# Fitting a minibinder to an FBD domain-containing protein

Let's begin with the surface our binder covers. It lies mostly near the start of the target's chain, where a strand leads into a short helix and a loop, presenting hydrophobic side chains bordered by serines and charges. The target is an FBD domain-containing protein from Brassicaceae.

Here is its sequence: MSNIKSLHLSPDSLEVFYFCCDSLPVLNKLLNLSIESDEEKGWQVMPRLLNNSPNLQTLVIKGLVHRVTDKCGDACACICEKERETLCCLSKCRVKVLEISGYGGSRGELKQMRHFLGKLECLEAVRVCVEEDSNYLRANLMTLPRVSSKCDIRFI

And here is our starting minibinder, 64 residues in three helices: SSPARREVEQMYRLLRAFGFSPEEIIEGFERGIARLENDPENTERLRAAKARLERFKALAEELQ

Computed backbone of the complex, before any changes:
């Protein structure tokens, strides 16, 4: 199968995967996944990537803003009612490091961060690169509930 | 070649490494384009996707 340890996907590459990959092979060796978001493209392939990467350690998301679709699935907060959130694959994702860049502090971005912190049970570190730093923005993130008791949030 | 052209080639090679045939890649992308055509707000996205499809077809001939 694949021996890939690190994978970076541009917005166009995410779209290609969504179009071409009804199923993905199991990526047993994948340790680092980096995706780049675009407001005109969705996250429809993200559940497949996460579900097929059982040994993933680090998830890097360059921008949380993306096109909302009914197929963003359980990686995306924007379509989840409370009942649908119980079907989220993130609760089985064993990622230890989450890095977010391009964080602007919008309500949608905060909702997405709340979703990640509420589902990723194995998180040890969250690193957030902010566009404009402020005490308000930091406080909003630092007060979010964290399902992982060991999760440390740092701003970079 | 341009950074965008290299990215398309890298993506094609990755899909081949995942076990998708050239035909499966092309047919999958054609289905994706058809979905974009159902939404008139997708005009620029559709144009870009069609250009990428032509690049995949060329790669399938070159790299078979």
């Amino acid at each position: 199968m694949s021996n890939i340890k690190s994978l970076h996907l541009s917005p166009d590459s995410l779209e290609v995967f969504y179009f071409c990959c009804d199923s993905l092979p199991v990526l047993n060796k994948l340790l680092n996944l980096s995706i780049e978001s675009d407001e005109e493209k969705g996250w429809q392939v993200m559940p497949r990537l996460l579900n097929n990467s059982p040994n993933l350690q680090t998830l890097v998301i360059k921008g949380l803003v993306h096109r909302v679709t009914d197929k963003c699935g359980d990686a995306c907060a924007c379509i989840c009612e409370k009942e649908r959130e119980t079907l989220c694959c993130l609760s089985k994702c064993r990622v230890k490091v989450l890095e977010i860049s391009g964080y602007g502090g919008s309500r949608g971005e905060l909702k997405q961060m709340r979703h990640f912190l509420g589902k990723l049970e194995c998180l040890e570190a969250v690193r957030v690169c902010v566009e404009e730093d402020s005490n308000y923005l930091r406080a909003n993130l630092m007060t979010l509930p964290r399902v992982s008791s060991k999760c440390d949030i740092r701003f970079i | 070649s341009s950074p965008a052209r290299r990215e398309v080639e890298q993506m094609y090679r990755l899909l081949r490494a995942f076990g998708f045939s050239p035909e499966e890649i092309i047919e999958g992308f054609e289905r994706g384009i058809a979905r974009l055509e159902n939404d008139p707000e997708n005009t620029e996205r559709l144009r870009a996707a069609k250009a990428r499809l032509e690049r995949f077809k060329a790669l399938a001939e070159e790299l078979q």

All the structures and binding effects you will hear about are computed predictions, and none has been measured at the bench. Each mutant makes its swaps in the working design, the best binder so far. I'll identify target residues as such, and all others belong to the binder.

## 1. Phe29Arg and Arg45Glu

Phe29, in helix 2, rests against target Val16, Phe19 and Cys20. Arg45, in helix 3, forms a salt bridge with target Glu15, close to target Arg67. In this mutant, interaction is predicted to be strongly disfavoured. No reliable complex emerges, so we cannot tell which swap matters, and we keep the starting design.

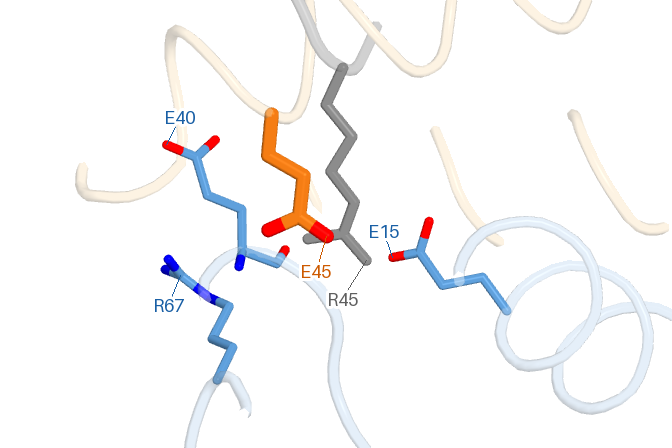
Arg45Glu, with the old side chain gray, the new one orange, and target Glu15, Glu40 and Arg67 blue. Throughout, dashed lines are the polar contacts of just the one model drawn; some don't hold up in repeat predictions, and the text doesn't count them.

## 2. Arg35Ile and Phe56Tyr

Arg35, in helix 2, hydrogen-bonds to target Tyr18, while Phe56, in helix 3, touches target Val16. With these swaps, predicted binding gets better, and both enter the working design. Ile35 makes no lasting target contact and Tyr56 stays on target Val16, so the contacts offer no clear explanation.

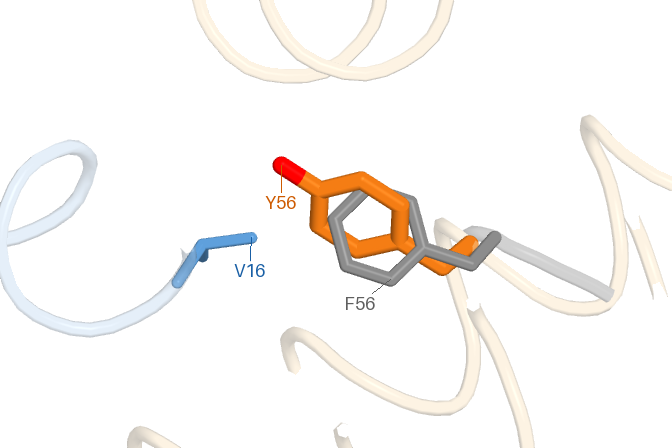
Phe56Tyr beside target Val16.

## 3. Phe29Arg and Arg45Glu

We try this pair in the new background. Phe29 touches target Val16 and Phe19. Arg45 bonds to target Glu15 and the backbone of target Glu40, near the target's positive Lys41 and Arg67. The verdict on predicted affinity is a steep decline from the working design. Again, there is no trustworthy arrangement to inspect.

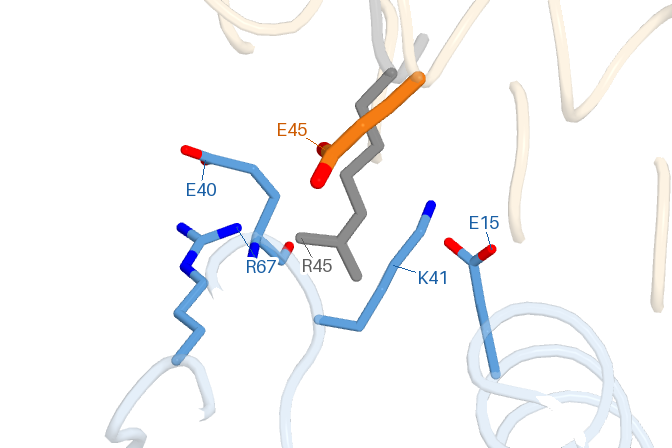
Arg45Glu among target Glu15, Glu40, Lys41 and Arg67.

## 4. Glu7Ile and Gly19Leu

Glu7, in helix 1, hydrogen-bonds to target Ser10 and Ser13. Gly19, in the following loop, has no regular target partner. We examine modelled binding and find a large loss, with no dependable placement. Isoleucine cannot make those hydrogen bonds, and leucine may strain the turn, so either could contribute.

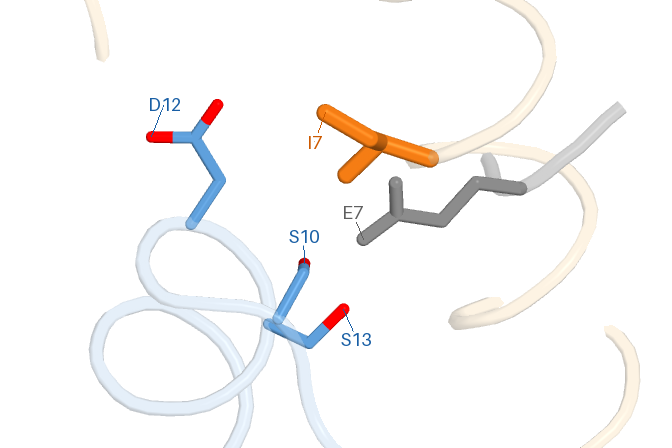
Glu7Ile near target Ser10, Asp12 and Ser13.

## 5. Phe29Arg and Ile35Arg

Phe29 lies against target Val16 and Phe19, while Ile35 has no steady hold on the target. Should the binder carry arginine at both, its affinity is expected to fall sharply. The complex is left uncertain. Arg35 was accommodated at the start, which points tentatively to Phe29Arg in this particular background.

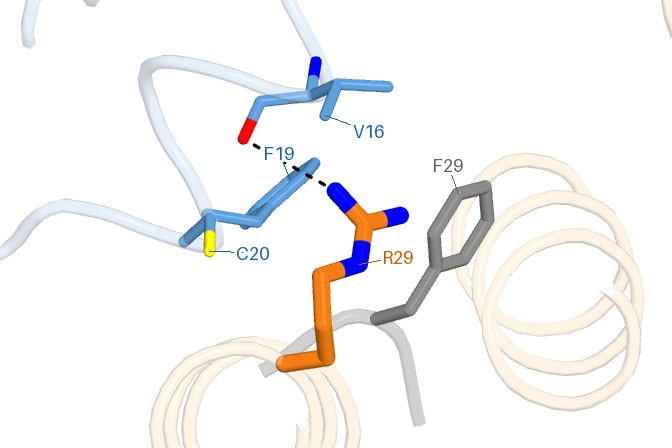
Phe29Arg with target Val16, Phe19 and Cys20.

## 6. Leu14Phe and Tyr56Trp

Leu14, in helix 1, grazes target Ile4, Leu7 and Phe17, and Tyr56 sits on target Val16. This mutant behaves, in the prediction, as a badly compromised binder with no convincing fit. Tryptophan may be too bulky at position 56, though we cannot separate the two swaps.

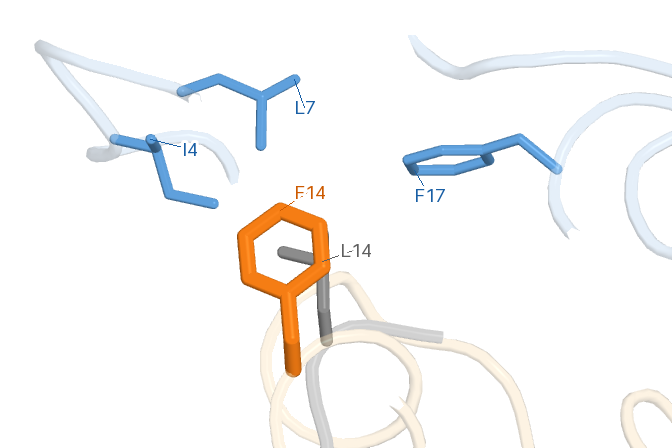
Leu14Phe beside target Ile4, Leu7 and Phe17.

## 7. Phe20His and Arg52Lys

Phe20, in the loop after helix 1, touches target Cys21. Arg52, in helix 3, both leans on target Asp12 and pairs with its charge. Here, interaction is predicted to be disfavoured. His20 keeps its contact, and Lys52 keeps the salt bridge but loses the packing. Perhaps arginine's broad, flat tip suits this edge better.

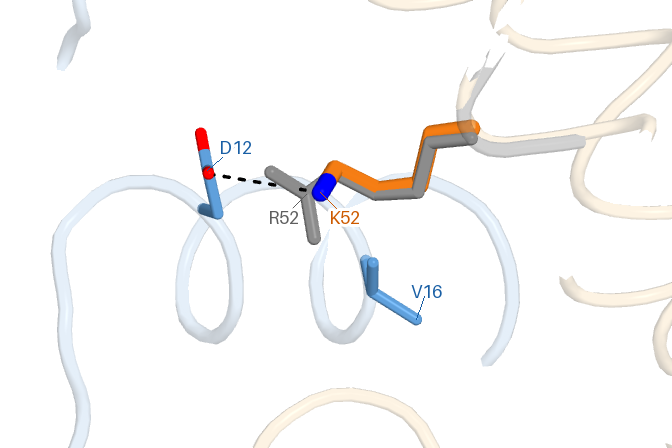
Arg52Lys near target Asp12 and Val16.

## 8. Arg45Glu and Leu46Glu

Arg45 bonds to target Glu15 and the target's Glu40 backbone, but lies near target Lys41 and Arg67. Its neighbour Leu46 has no consistent target contact. Now, when it comes to this pair, computed binding gets better, and we carry both forward.

Glu45 settles against target Arg67, which Glu46 just brushes, while Asn42 loses its hydrogen bond to that residue. The likely benefit is replacing repulsion with negative charge beside a positive patch, although neither swap can claim the credit alone.

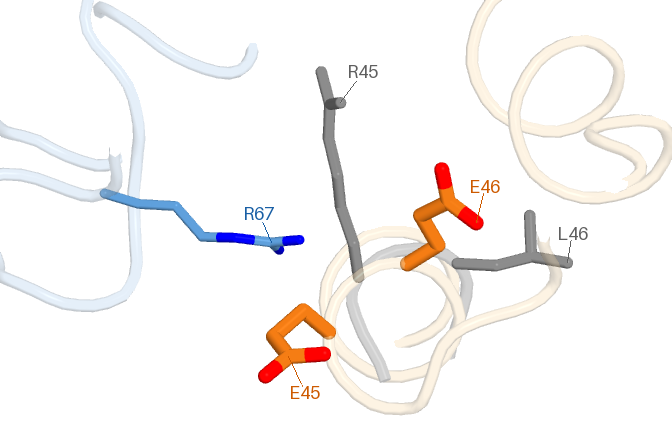
Arg45Glu and Leu46Glu beside target Arg67, with the old binder overlaid on the new pose.

## 9. Phe18Glu and Tyr56Asn

Phe18, at the end of helix 1, nestles among target Ile4, Phe17, Pro25 and Leu27. Tyr56 touches target Val16 and now hydrogen-bonds to target Asp12. Predicted affinity shows a major decline, and no credible complex forms. Putting a charge into that oily cluster is probably costly, as shrinking Tyr56 may also be.

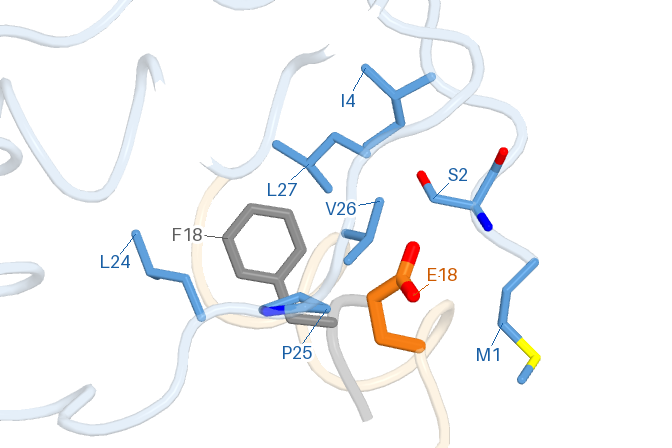
Phe18Glu amid target residues including Ile4, Leu24, Pro25 and Leu27.

## 10. Gly28Tyr and Leu53Met

Gly28, in helix 2, skims target Phe19 and Cys20, and Leu53, in helix 3, presses on the same pair. The result for computed binding is a heavy loss relative to the working design. We get no reliable placement, but a tyrosine ring may well crowd a space that suits glycine.

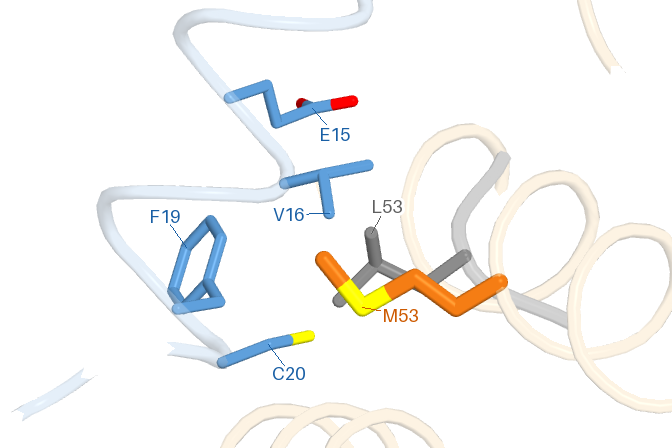
Leu53Met with target Glu15, Val16, Phe19 and Cys20.

## 11. Glu7Leu and Leu14Val

Glu7 hydrogen-bonds to target Ser10 and touches target Asp12, while Leu14 meets target Leu7 and Phe17. Should the binder take these swaps, its predicted affinity falls. Both new residues keep their packing partners, but the hydrogen bond disappears and Met11 leaves target Asp12. Losing the polar anchor plausibly matters, and valine may also fill its space less well.

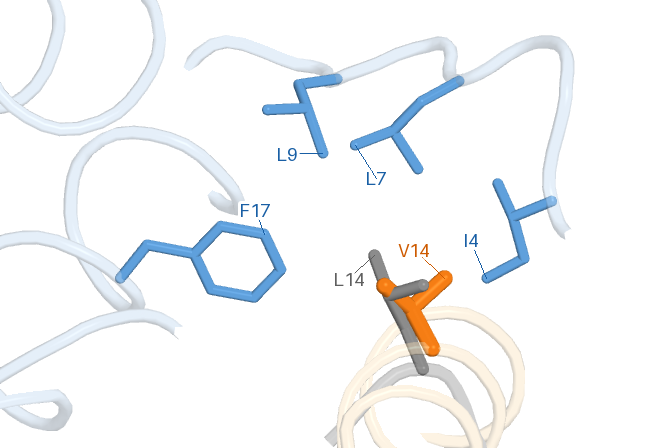
Leu14Val near target Ile4, Leu7, Leu9 and Phe17.

## 12. Met11Phe and Phe29Ile

Met11, in helix 1, lies across target Asp12, Ser13 and Val16. Phe29 touches target Val16 and Cys20. This mutant is modelled as a much weaker binder. Phe11 meets target Val16, Phe17 and Cys20, Ile29 keeps only target Cys20, and Leu14 loses target Phe17. The rigid ring at position 11 may disturb packing that flexible methionine allows.

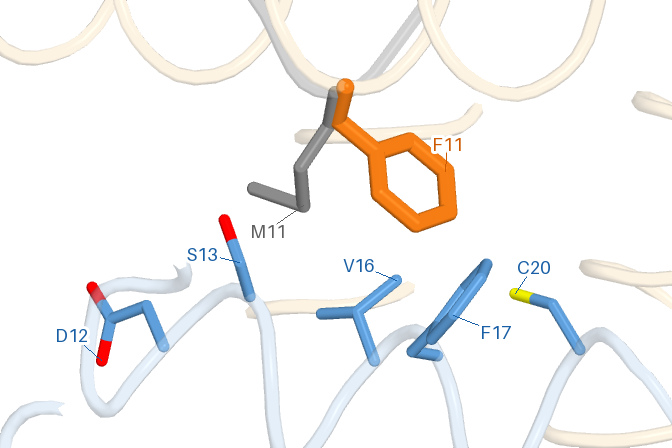
Met11Phe among target Asp12, Ser13, Val16, Phe17 and Cys20.

## 13. Glu45Ser and Arg52Gln

Glu45 rests on target Arg67, while Arg52 now pairs with target Glu15 and touches target Lys41. Under these swaps, the predicted interaction is heavily disfavoured. Ser45 hardly reaches target Glu40 and Arg67, and Gln52 hydrogen-bonds to target Asp12. Neutral side chains seem poor substitutes for complementary charges here.

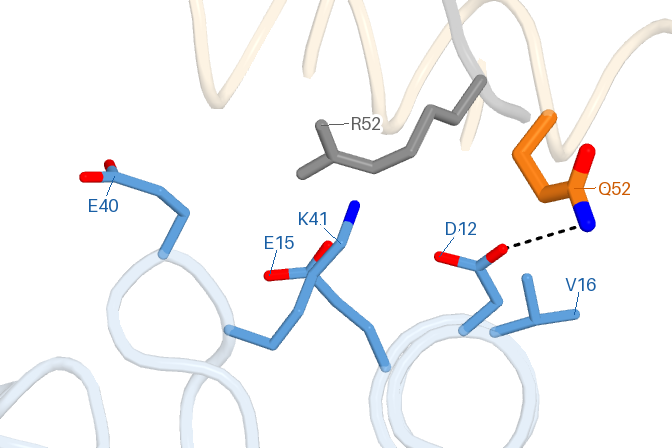
Arg52Gln with target Asp12, Glu15, Val16, Glu40 and Lys41.

## 14. Phe18Asn and Phe20Lys

Phe18 sits among target Ile4, Phe17, Pro25 and Leu27, and Phe20 against target Cys21. With both rings replaced, modelled binding gets worse. The binder shifts: Asn18 retains only target Pro25 and Leu27, Lys20 hydrogen-bonds to the backbone of target Ser23, and Met11 loses its packing on the target helix. The new polar contacts apparently cannot repay the lost hydrophobic ones.

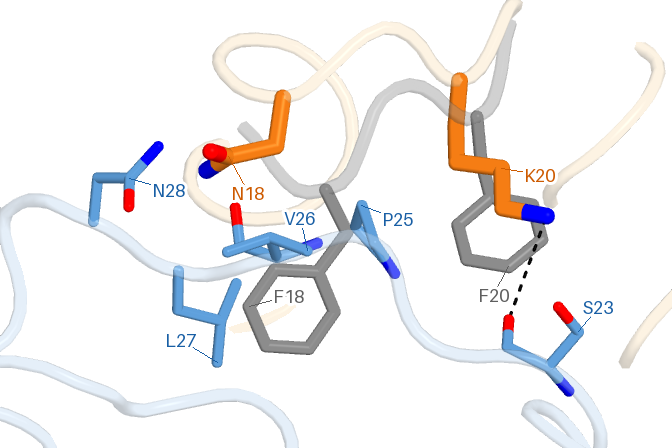
Phe18Asn and Phe20Lys near target Ser23, Pro25 and Leu27, with the old binder overlaid on the new pose.

## 15. Gly28Val and Phe29Glu

Gly28 lightly touches target Phe19 and Cys20, while Phe29 covers target Val16 and Cys20. Our reading of predicted affinity is a sharp decline, with no well-defined complex. Branched valine may fit poorly in glycine's place, and glutamate may be hard to accommodate beside it.

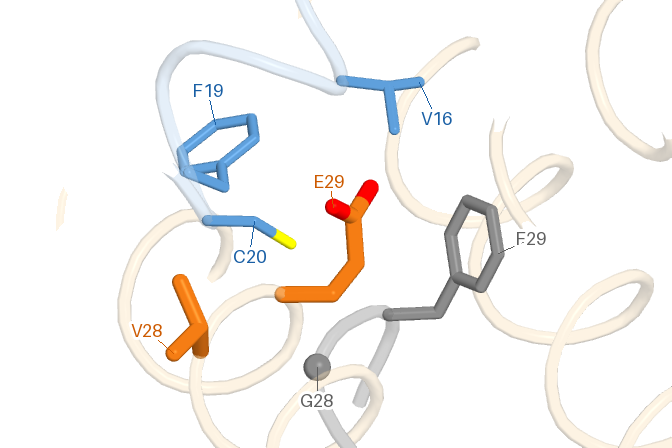
Phe29Glu and Gly28Val beside target Val16, Phe19 and Cys20.

## 16. Phe18Lys and Tyr56Asn

Phe18 occupies the cluster around target Phe17, and Tyr56 contacts target Asp12 and Val16. When we examine predicted binding, we find a large loss and no secure placement. Either charge at position 18 gives the same result, suggesting a need for hydrophobicity, but remember that both mutants also carry Tyr56Asn.

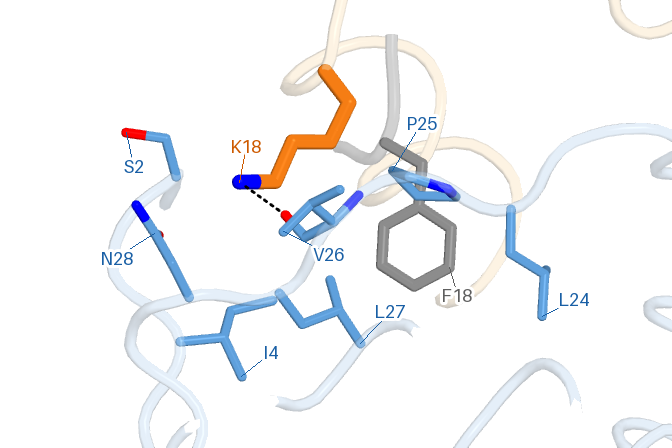
Phe18Lys amid target residues including Ile4, Leu24, Pro25 and Leu27.

## 17. Glu7Arg and Gly28Phe

Glu7 hydrogen-bonds to target Ser10 beside target Asp12, and Gly28 just reaches target Phe19 and Cys20. Give the binder these swaps, and its expected affinity falls steeply. Arg7 does gain a salt bridge with target Asp12, and Phe28 meets target Cys20 and Cys21. Yet Phe20, Phe29 and Leu53 all lose contacts nearby, so the new ring may be displacing its neighbours.

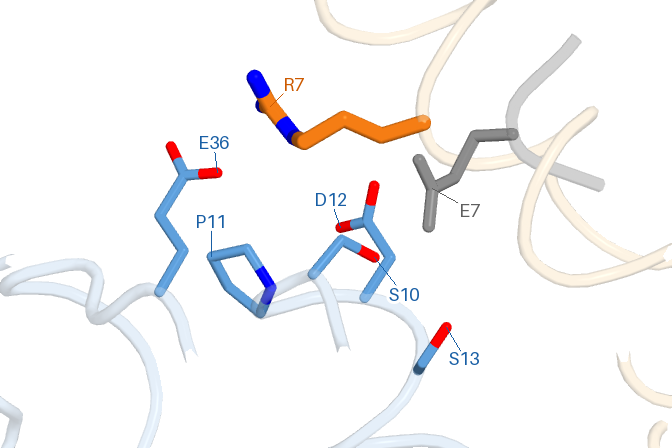
Glu7Arg near target Ser10, Pro11, Asp12, Ser13 and Glu36.

## 18. Leu14Trp and Phe29Arg

Leu14 touches target Leu7 and Phe17, and Phe29 touches target Val16 and Cys20. This mutant behaves as an improved binder in the prediction and becomes the working design.

Trp14 spans target Ile4, Leu7 and Phe17. Alongside it, Ala17 gains target Ile4 and Phe18 gains target Leu7. Arg29 merely grazes target Cys20, and Tyr56 lets go of target Asp12. Since Phe29Arg appeared earlier only in large predicted losses, I suspect the broader packing around tryptophan drives the gain, but the background has changed too, and no mutant isolates it.

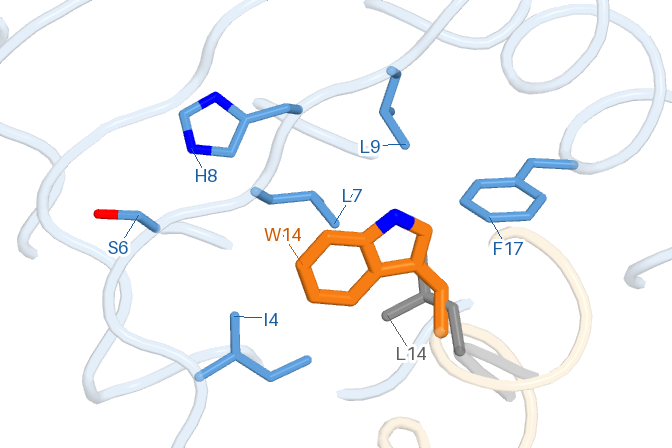
Leu14Trp with target residues including Ile4, Leu7, Leu9 and Phe17.

## 19. Ala17Val and Leu36Ile

Ala17, in helix 1, touches target Ile4, and Leu36, in helix 2, touches target Phe19. In this mutant, interaction is computed to be strongly disfavoured, and no reliable complex appears. Both new side chains branch close to the backbone, which may upset the helices or their fit.

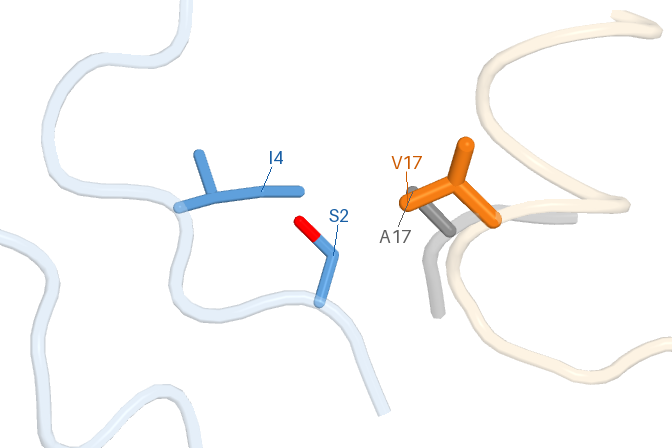
Ala17Val beside target Ser2 and Ile4.

## What this target wants from a binder

The best design overall is mutant 18, predicted to bind far better than the start. It carries Leu14Trp, Phe29Arg, Arg35Ile, Arg45Glu, Leu46Glu and Phe56Tyr.

Here is its sequence: SSPARREVEQMYRWLRAFGFSPEEIIEGRERGIAILENDPENTEEERAAKARLERYKALAEELQ

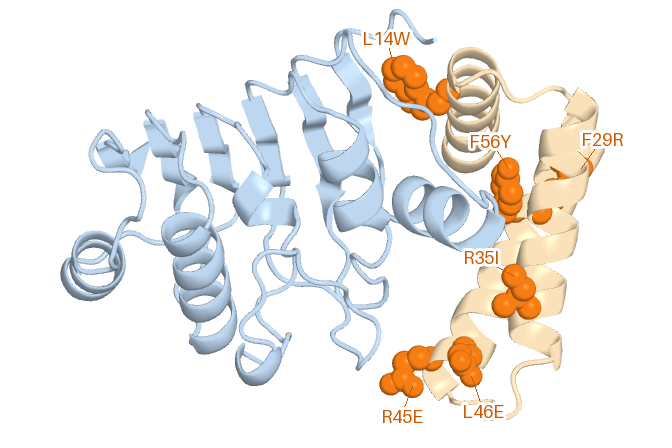
The whole final complex, with the target pale blue, the binder pale orange and the side chains that differ from the start as orange spheres.

The predictions favour a hydrophobic face on helix 1: flexible Met11 and Leu15 against the target helix, and aromatic Trp14 and Phe18 over target Ile4, Leu7 and Phe17. Phe20, Leu36, Leu53 and Tyr56 extend that cover across target Val16, Phe19, Cys20 and Cys21.

At the rim, they favour matched polar partners: Glu7 for target Ser10, Arg31 for target Asp22, Arg52 for target Glu15, and glutamates at positions 45 and 46 near target Arg67.

Because the swaps come in pairs, the cautions are provisional. The predictions discourage polar or charged residues at 18, enlarging Gly28, replacing Glu7 or Arg52, a ring at 11, and valine at 17 together with isoleucine at 36. Position 29 depends on context, with arginine accepted only in the design that also has Trp14. Above all, they favour adding contact where the neighbouring hydrophobic packing can stay in place.